# Reshaping a minibinder against a Thalassospira sulfur transferase

The surface this binder covers is a patchwork of loops and short helical stretches. Arginines and aspartates make much of it charged, while an isoleucine, a methionine and a proline form a nonpolar patch. It belongs to a TIGR01244 family sulfur transferase from Thalassospira sp., and the sequence shown may be just one domain.

Target: MKRLSDELTVSAQLPLDAIEEIAKAGYKTIICNRPDDEDPGQPSFAEVSTKAAAVGMTAVFQPVASGNVSDADADAFAANLAGASKPVFAYCRSGTRCTILWSLANAGKLPVQDIIKSAADAGYDMSPLLPRIAARA

Starting binder, 92 residues: DEEKEFKKKYKEFKSFVKFFESEEFKNLSEKDQKEAFEKFKKFLNTLSDKMVDKFLKDLSEVIEEIKNSDSDSKEYKEKLKLYKYLNFLMRQ

Predicted starting complex, target first:
Amino acid sequence: MKRLSDELTVSAQLPLDAIEEIAKAGYKTIICNRPDDEDPGQPSFAEVSTKAAAVGMTAVFQPVASGNVSDADADAFAANLAGASKPVFAYCRSGTRCTILWSLANAGKLPVQDIIKSAADAGYDMSPLLPRIAARA
Amino acid sequence: DEEKEFKKKYKEFKSFVKFFESEEFKNLSEKDQKEAFEKFKKFLNTLSDKMVDKFLKDLSEVIEEIKNSDSDSKEYKEKLKLYKYLNFLMRQ
Repeated sequence: MKRLSDELTVSAQLPLDAIEEIAKAGYKTIICNRPDDEDPGQPSFAEVSTKAAAVGMTAVFQPVASGNVSDADADAFAANLAGASKPVFAYCRSGTRCTILWSLANAGKLPVQDIIKSAADAGYDMSPLLPRIAARA
Repeated sequence: DEEKEFKKKYKEFKSFVKFFESEEFKNLSEKDQKEAFEKFKKFLNTLSDKMVDKFLKDLSEVIEEIKNSDSDSKEYKEKLKLYKYLNFLMRQ
């Protein structure tokens, strides 16, 4: 798991028992960007939500299909971040969809160079997204 | 049966990559190139996490080999750009 900002960490899919460690690390909200049933071994959002509640976290479901991150999805993600108790932990399959959502949500709010650098420092190459980030700015 | 499915999917994956490297693909219109990438995305959605991880490792190894070479050839730069884009698609 890797920080994109002071308030947001992104991650690949984790097992259910990792949710307790996320709560111990001080995260208040978990956002699931992965639709149910993408992989047979994947915990459902219902299971994630139940475990999160048991450890005092809020779970938010914002599923986004692989390869289909829209501008509306980015706007919804920005709204979810703004309304969430911080810090926020977001996940999908590899963390890439979460990072795309964050990058597009911050278009026009952060310099494009800072968006790309923050993603790269977290291990996510958003350079293919650069024209789209610039267009939304 | 799992091994047979893996081998079938891996052959299909390699076929996509070979096609994207081909002159046939390069000569397609922008619209048809985009459609080809959409077919690849649909194919990717048929893969388990384990298959994606194994195929992605193969792409990442090629990317690192190109990055570690001293070649500034246009062919290496084009291959790097393509493989980075395929990596980006697969990681979603």

Every structure and binding effect described here is computed rather than measured. Each mutant is built on the best design so far, called the template, and compared with it. The substituted residues are always the binder's, and their contact partners the target's.

## Tyr85Gln

Tyr85, in the binder's fifth helix, only grazes the target's Pro128. Carrying Tyr85Gln, the binder forms a predicted interaction far weaker than the template's. It has no reliable placement on the target, and such a faint original contact does not explain the loss.

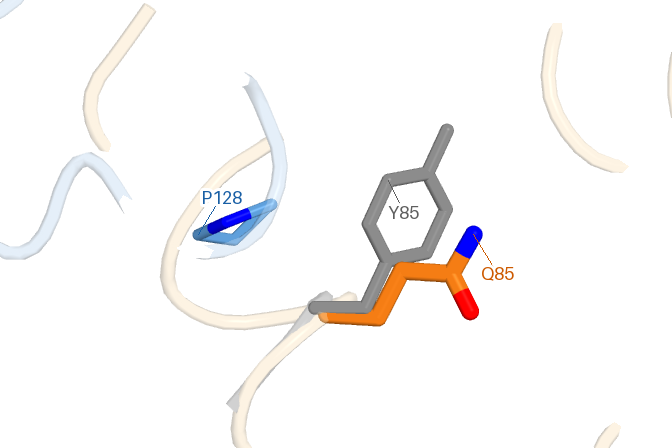
Tyr85Gln overlaid on the template's pose near Pro128, with the old side chain gray, the new one orange and target residues blue. Here and below, any dashes link polar atoms that lie close in one sampled model; the text follows the consensus of the predictions, so the two can differ.

## Asp49Tyr + Val52Gln + Lys84Pro + Tyr85Met

Asp49, in helix 4, forms a salt bridge with the target's Arg34, hydrogen-bonds through its backbone to Asp39, and rests against Asp39 and Arg93. Val52 brushes Arg93, Tyr85 brushes Pro128, and Lys84 has no steady partner.

The predicted call: much worse, with no dependable pose. Losing the salt bridge and putting proline into a helix are both plausible causes.

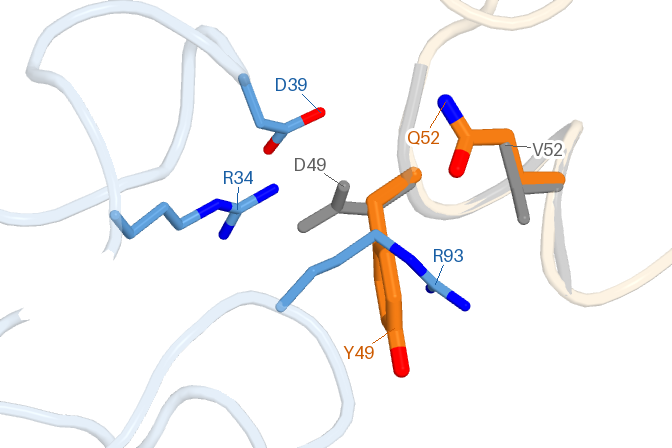
Asp49Tyr and Val52Gln overlaid on the template's pose, with Arg34, Asp39 and Arg93.

## Met90Val

Met90, late in helix 5, makes slight contact with the target's Arg93. Where Met90Val is made, predicted affinity drops sharply and the binder's position becomes uncertain. The contacts offer no clear reason.

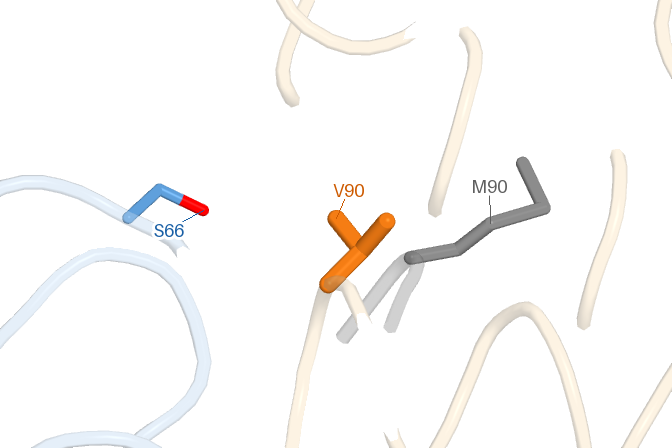
Met90Val overlaid on the template's pose, with Ser66.

## Asp49His + Val52Ile + Asp53Met + Leu56Pro

All four sit in helix 4. Asp49 pairs with the target's Arg34, Val52 and Asp53 skim Arg93, and Leu56 makes no lasting contact.

For this mutant, predicted affinity falls far below the template's, and no clear pose emerges. Two acids disappear from an arginine-rich site and proline may disrupt the helix, but their effects cannot be separated.

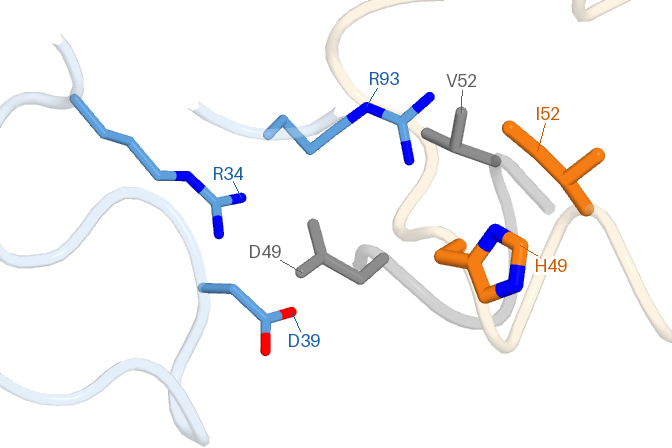
Asp49His and Val52Ile overlaid on the template's pose, with Arg34, Asp39 and Arg93.

## Asn45Glu + Asp53Trp + Arg91Ile + Gln92Met

Asn45, in helix 3, grazes the target's Ser66, and Asp53 grazes Arg93. Arg91's backbone hydrogen-bonds to Ser94 and Thr96. The terminal Gln92 lies against Ser66 and Ile100 and hydrogen-bonds to Ser66, Arg97 and the Gly67 backbone.

With these substitutions, the modelled interaction is much weaker and its geometry unresolved. Methionine lacks glutamine's amide, so losing the bond to Gly67 may contribute.

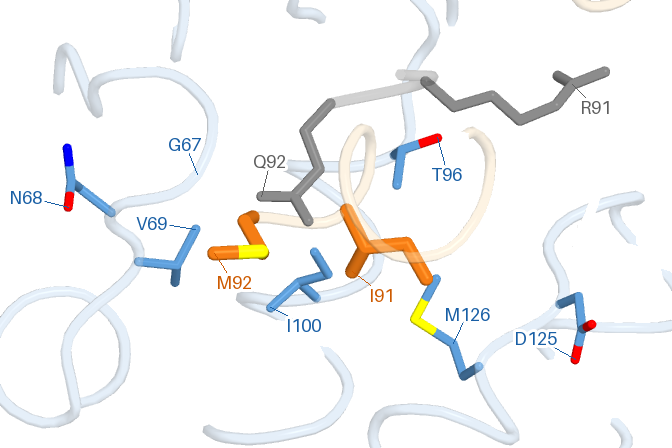
Gln92Met and Arg91Ile overlaid on the template's pose, with target residues including Gly67, Thr96 and Ile100.

## Asp49Trp + Asp53Glu + Phe88Ser

Besides Asp49's salt bridge and Asp53's light touch on Arg93, this mutant alters Phe88, which nestles from helix 5 against the target's Ile100, Met126 and Pro128.

The computed verdict is far worse, without a trustworthy pose. Serine is probably too small and polar for that patch, though the salt bridge goes at the same time.

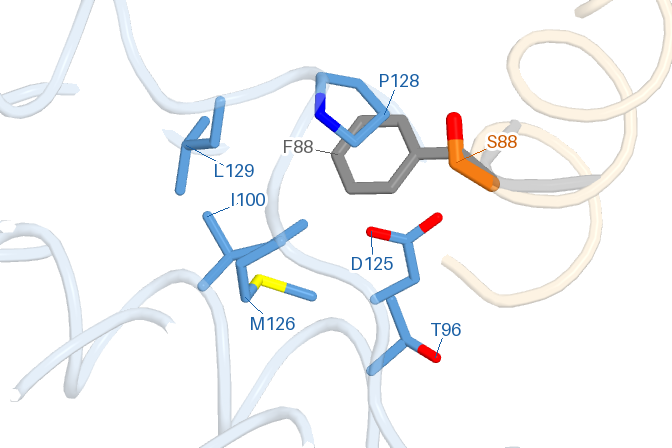
Phe88Ser overlaid on the template's pose, with target residues including Ile100, Met126 and Pro128.

## Lys41Ser + Asn45Asp + Met90Phe + Gln92Asn

Lys41, in helix 3, leans on the target's Gly67, whose backbone also bonds to Gln92. Asn45 and Met90 lightly touch Ser66 and Arg93, respectively.

With these changes, expected affinity slips a long way, and the complex is poorly defined. Shortening both Lys41 and Gln92 may leave the Gly67 loop out of reach.

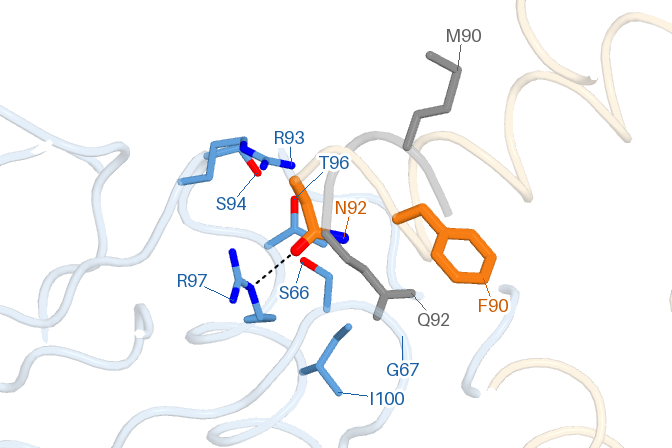
Gln92Asn and Met90Phe, with target residues including Ser66, Gly67 and Arg93.

## Val52Lys + Val62Thr + Tyr83Leu + Arg91Met

Val52 skims the target's Arg93, and Arg91's backbone bonds to Ser94 and Thr96. Val62 and Tyr83, in helices 4 and 5, have no steady target contact.

Relative to the template, predicted affinity falls steeply, with no convincing placement. The substitutions at 62 and 83 might disturb the binder's own packing, but neither is tested alone.

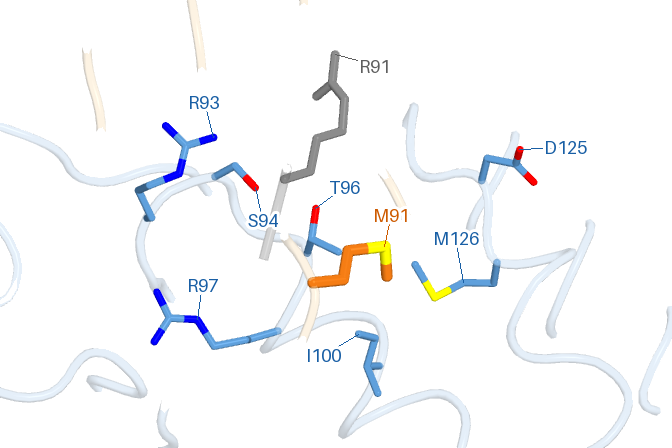
Arg91Met overlaid on the template's pose, with target residues including Arg93, Ser94 and Thr96.

## Asp49Glu

This substitution keeps the charge that pairs with the target's Arg34 and adds one methylene. Carrying it, the binder is predicted to interact far more weakly, and its pose is uncertain. Charge alone seems insufficient: a longer side chain may misalign with Arg34 or crowd the like-charged Asp39 nearby.

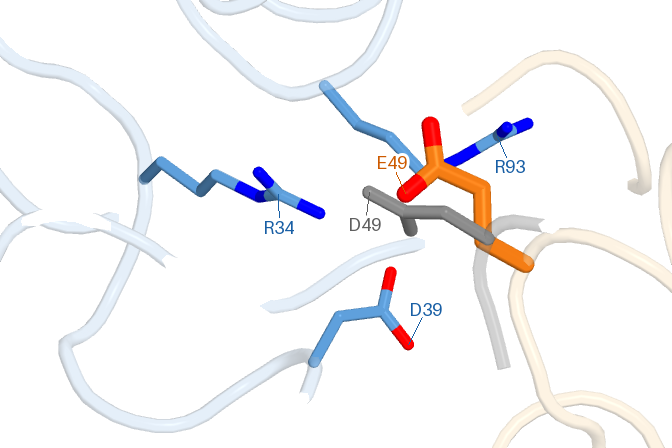
Asp49Glu with Arg34, Asp39 and Arg93.

## Arg91Thr

Arg91 reaches the target's Ser94 and Thr96 through backbone hydrogen bonds. The predicted call on Arg91Thr: worse, with no secure pose. Threonine has the same backbone atoms, but its short, branched side chain may suit the end of this helix less well.

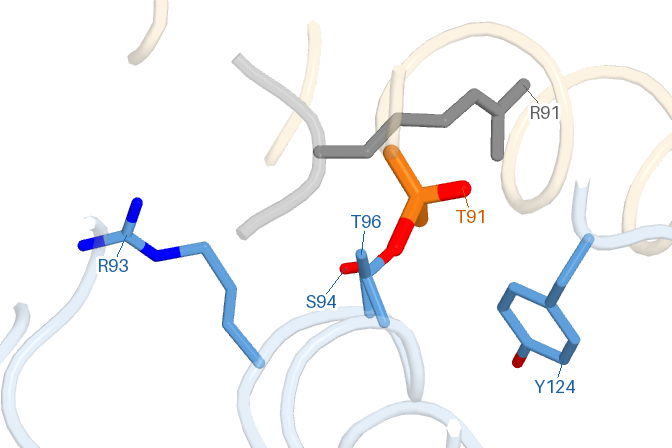
Arg91Thr with Arg93, Ser94, Thr96 and Tyr124.

## Asn45Lys + Ser48Thr + Tyr85Gln + Arg91Met

Asn45, the loop residue Ser48 and Tyr85 graze the target's Ser66, Asp39 and Pro128, respectively. Arg91 supplies its backbone bonds to Ser94 and Thr96.

Where these substitutions are made, predicted affinity climbs, and this mutant becomes the template.

Met91 keeps those bonds, adds one to Arg93 and packs against Thr96. Lys45 brushes Ala65, Ser66 and Asn68, Thr48 brushes Asp39 and Pro40, and Gln85 has no steady partner. Phe88 now reaches Leu129, while Gln92 loses its backbone bond to Ser66.

An uncharged, flexible methionine may fit better near the target's Arg93 and Arg97, but no single substitution can take the credit. Tyr85Gln and Arg91Met both appeared in poorer mutants, so context evidently matters.

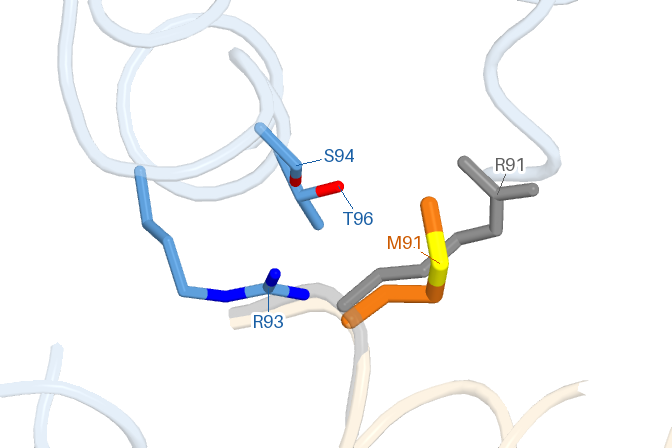
Arg91Met with Arg93, Ser94 and Thr96.

## Phe88Met + Met90Ile + Met91Tyr + Gln92Asn

Phe88 covers the target's nonpolar patch. Met90 and Met91 make backbone bonds to Arg93, with Met91 also engaging Ser94 and Thr96, and Gln92 contacts Ser66, Gly67, Arg97 and Ile100.

For this mutant, computed affinity falls far below the template's, leaving no credible pose. Replacing the ring and reshaping the tail together probably disrupts much of the interface.

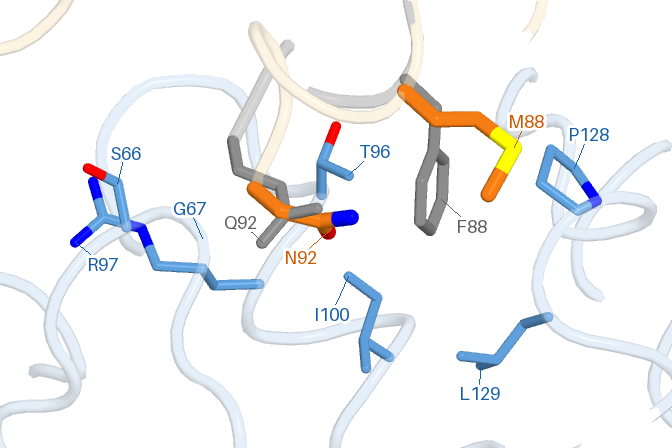
Gln92Asn and Phe88Met overlaid on the template's pose, with target residues including Gly67, Ile100 and Pro128.

## Lys31Ser + Lys84Arg + Met90Val

Neither Lys31, in helix 3, nor Lys84, in helix 5, holds a steady target contact. Met90's backbone bonds to the target's Arg93.

Carrying these substitutions, the binder forms a stronger predicted interaction, and all three pass into the template.

Arg84 makes a salt bridge with Asp125. Val90 keeps the bond to Arg93, Ser31 has no steady partner, and Met91 loses its backbone bond to Thr96. Arginine's longer reach and broad charged tip offer a likely explanation, though Lys84Arg is not isolated. Met90Val, costly alone in the starting design, is tolerated here.

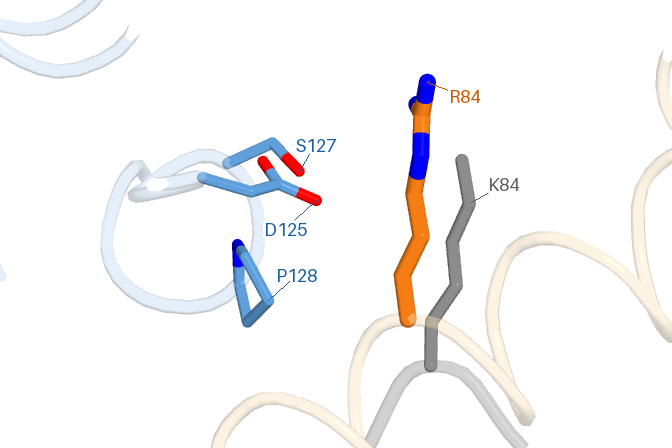
Lys84Arg with Asp125, Ser127 and Pro128.

## Asp49Met + Phe88Leu + Val90Ala

Asp49 holds the target's Arg34, Phe88 fills the nonpolar patch, and Val90's backbone bonds to Arg93. The computed call: much worse, with the binder's placement unresolved. Methionine cannot form the salt bridge, and leucine may cover the patch less fully.

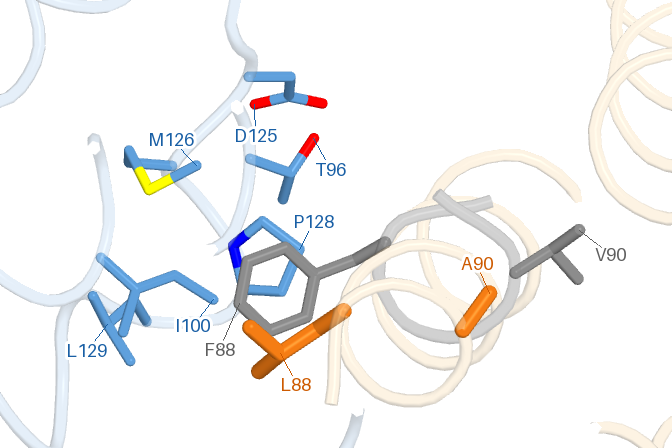
Phe88Leu and Val90Ala overlaid on the template's pose, with target residues including Ile100, Met126 and Leu129.

## Asp49Asn

Asp49 sits between the target's oppositely charged Arg34 and like-charged Asp39. Asparagine has nearly the same shape but is neutral.

Where Asp49Asn is made, predicted affinity drops sharply. Asn49 hydrogen-bonds to Asp39, but the salt bridge is gone. Attraction to Arg34 appears to outweigh any repulsion from Asp39.

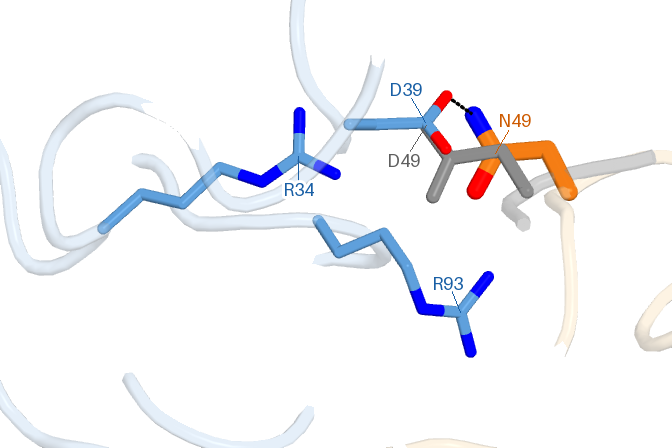
Asp49Asn with Arg34, Asp39 and Arg93.

## Phe88Met

Phe88 lies across the target's Ile100, Met126, Pro128 and Leu129. For the Phe88Met mutant, modelled affinity falls steeply, and no reliable pose remains. Since methionine is also nonpolar, the patch probably needs the breadth and rigidity of the ring.

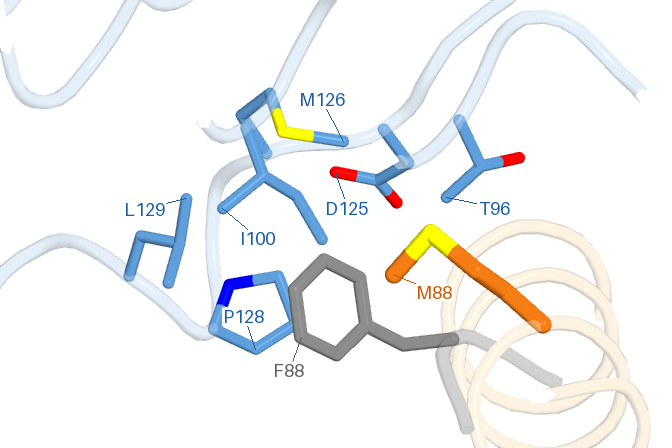
Phe88Met with target residues including Ile100, Met126, Pro128 and Leu129.

## Val52Lys

In the current template, Val52 rests against the target's Arg93. Carrying Val52Lys, the binder forms a stronger predicted interaction, making this mutant the new template.

Lys52 still packs against Arg93, and Gln92 gains packing against Arg97. Bringing two positive charges together would normally be unfavorable, so the contacts do not fully explain the gain. Lysine's hydrocarbon stem may supply the packing while nearby binder acids, Asp49 and Asp53, offset its charge. Its earlier appearance in a much poorer mutant came with other substitutions and a different template.

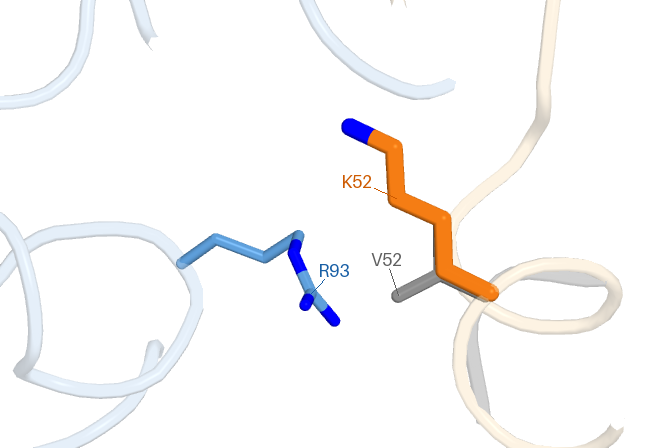
Val52Lys beside Arg93.

## Asp49Trp + Val90Asp + Met91Gln

Asp49 pairs with the target's Arg34. Val90 and Met91 bond through their backbones to Arg93, and Met91 also bonds to Ser94 and packs against Thr96.

The predicted call: far worse, with no well-defined complex. Losing Asp49 could be enough, and making the tail more polar may add to the cost.

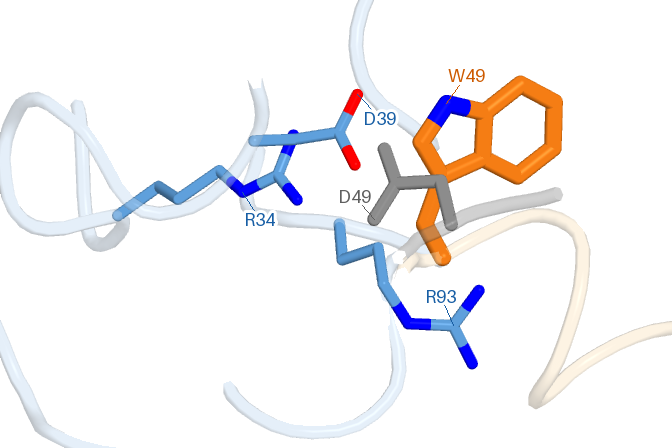
Asp49Trp overlaid on the template's pose, with Arg34, Asp39 and Arg93.

## Lys45Leu + Asp49Asn + Asp53Asn + Phe88Val

Lys45 grazes the target's Ser66 and Asn68. Asp49 bridges to Arg34, Asp53 now bridges to Arg93, and Phe88 occupies the nonpolar patch.

With these substitutions, expected affinity slips far below the template's, and the pose is uncertain. Both acids and the ring are removed, and Asp49Asn was already costly alone.

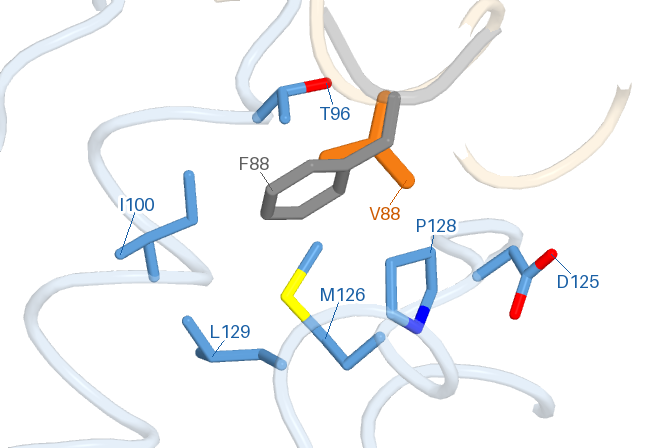
Phe88Val overlaid on the template's pose, with target residues including Ile100, Met126 and Pro128.

## The resulting binder

The best design carries Lys31Ser + Asn45Lys + Ser48Thr + Val52Lys + Lys84Arg + Tyr85Gln + Met90Val + Arg91Met. It is predicted to bind far better than the starting design, and its interface is modelled with confidence.

Final binder: DEEKEFKKKYKEFKSFVKFFESEEFKNLSESDQKEAFEKFKKFLKTLTDKMKDKFLKDLSEVIEEIKNSDSDSKEYKEKLKLYRQLNFLVMQ

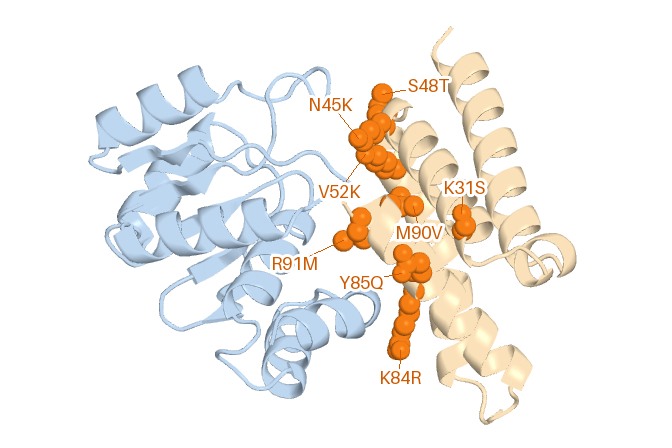
The whole final complex, with the target pale blue, the binder pale orange and side chains that differ from the start as orange spheres.

## What this target wants

The predictions favor two anchors on the binder. Position 49 needs aspartate to pair with the target's Arg34, with both length and charge apparently important. Position 88 needs phenylalanine's broad ring against Ile100, Met126, Pro128 and Leu129. Every mutant that replaces either fares much worse.

Around them, the favored design sets Arg84 against the target's Asp125, and Asp53 and a long Lys52 against Arg93. The binder's tail grips largely through its backbone, with Val90 bonding to Arg93, Met91 to Arg93 and Ser94, and Gln92 to Arg97. Met91 adds nonpolar packing on Thr96, while Gln92's amide and Lys41 bond to the Gly67 backbone. Support for these side chains is less direct, since only Lys52 improves the prediction in isolation.

The predictions argue against lengthening or neutralizing Asp49, giving up the ring at 88, or putting threonine at 91. Helical prolines and replacements for Gln92 also look risky, though they appear only in combinations. Positions 85 and 90 call for caution of another kind: a substitution that is costly in one template can belong to a better design in another.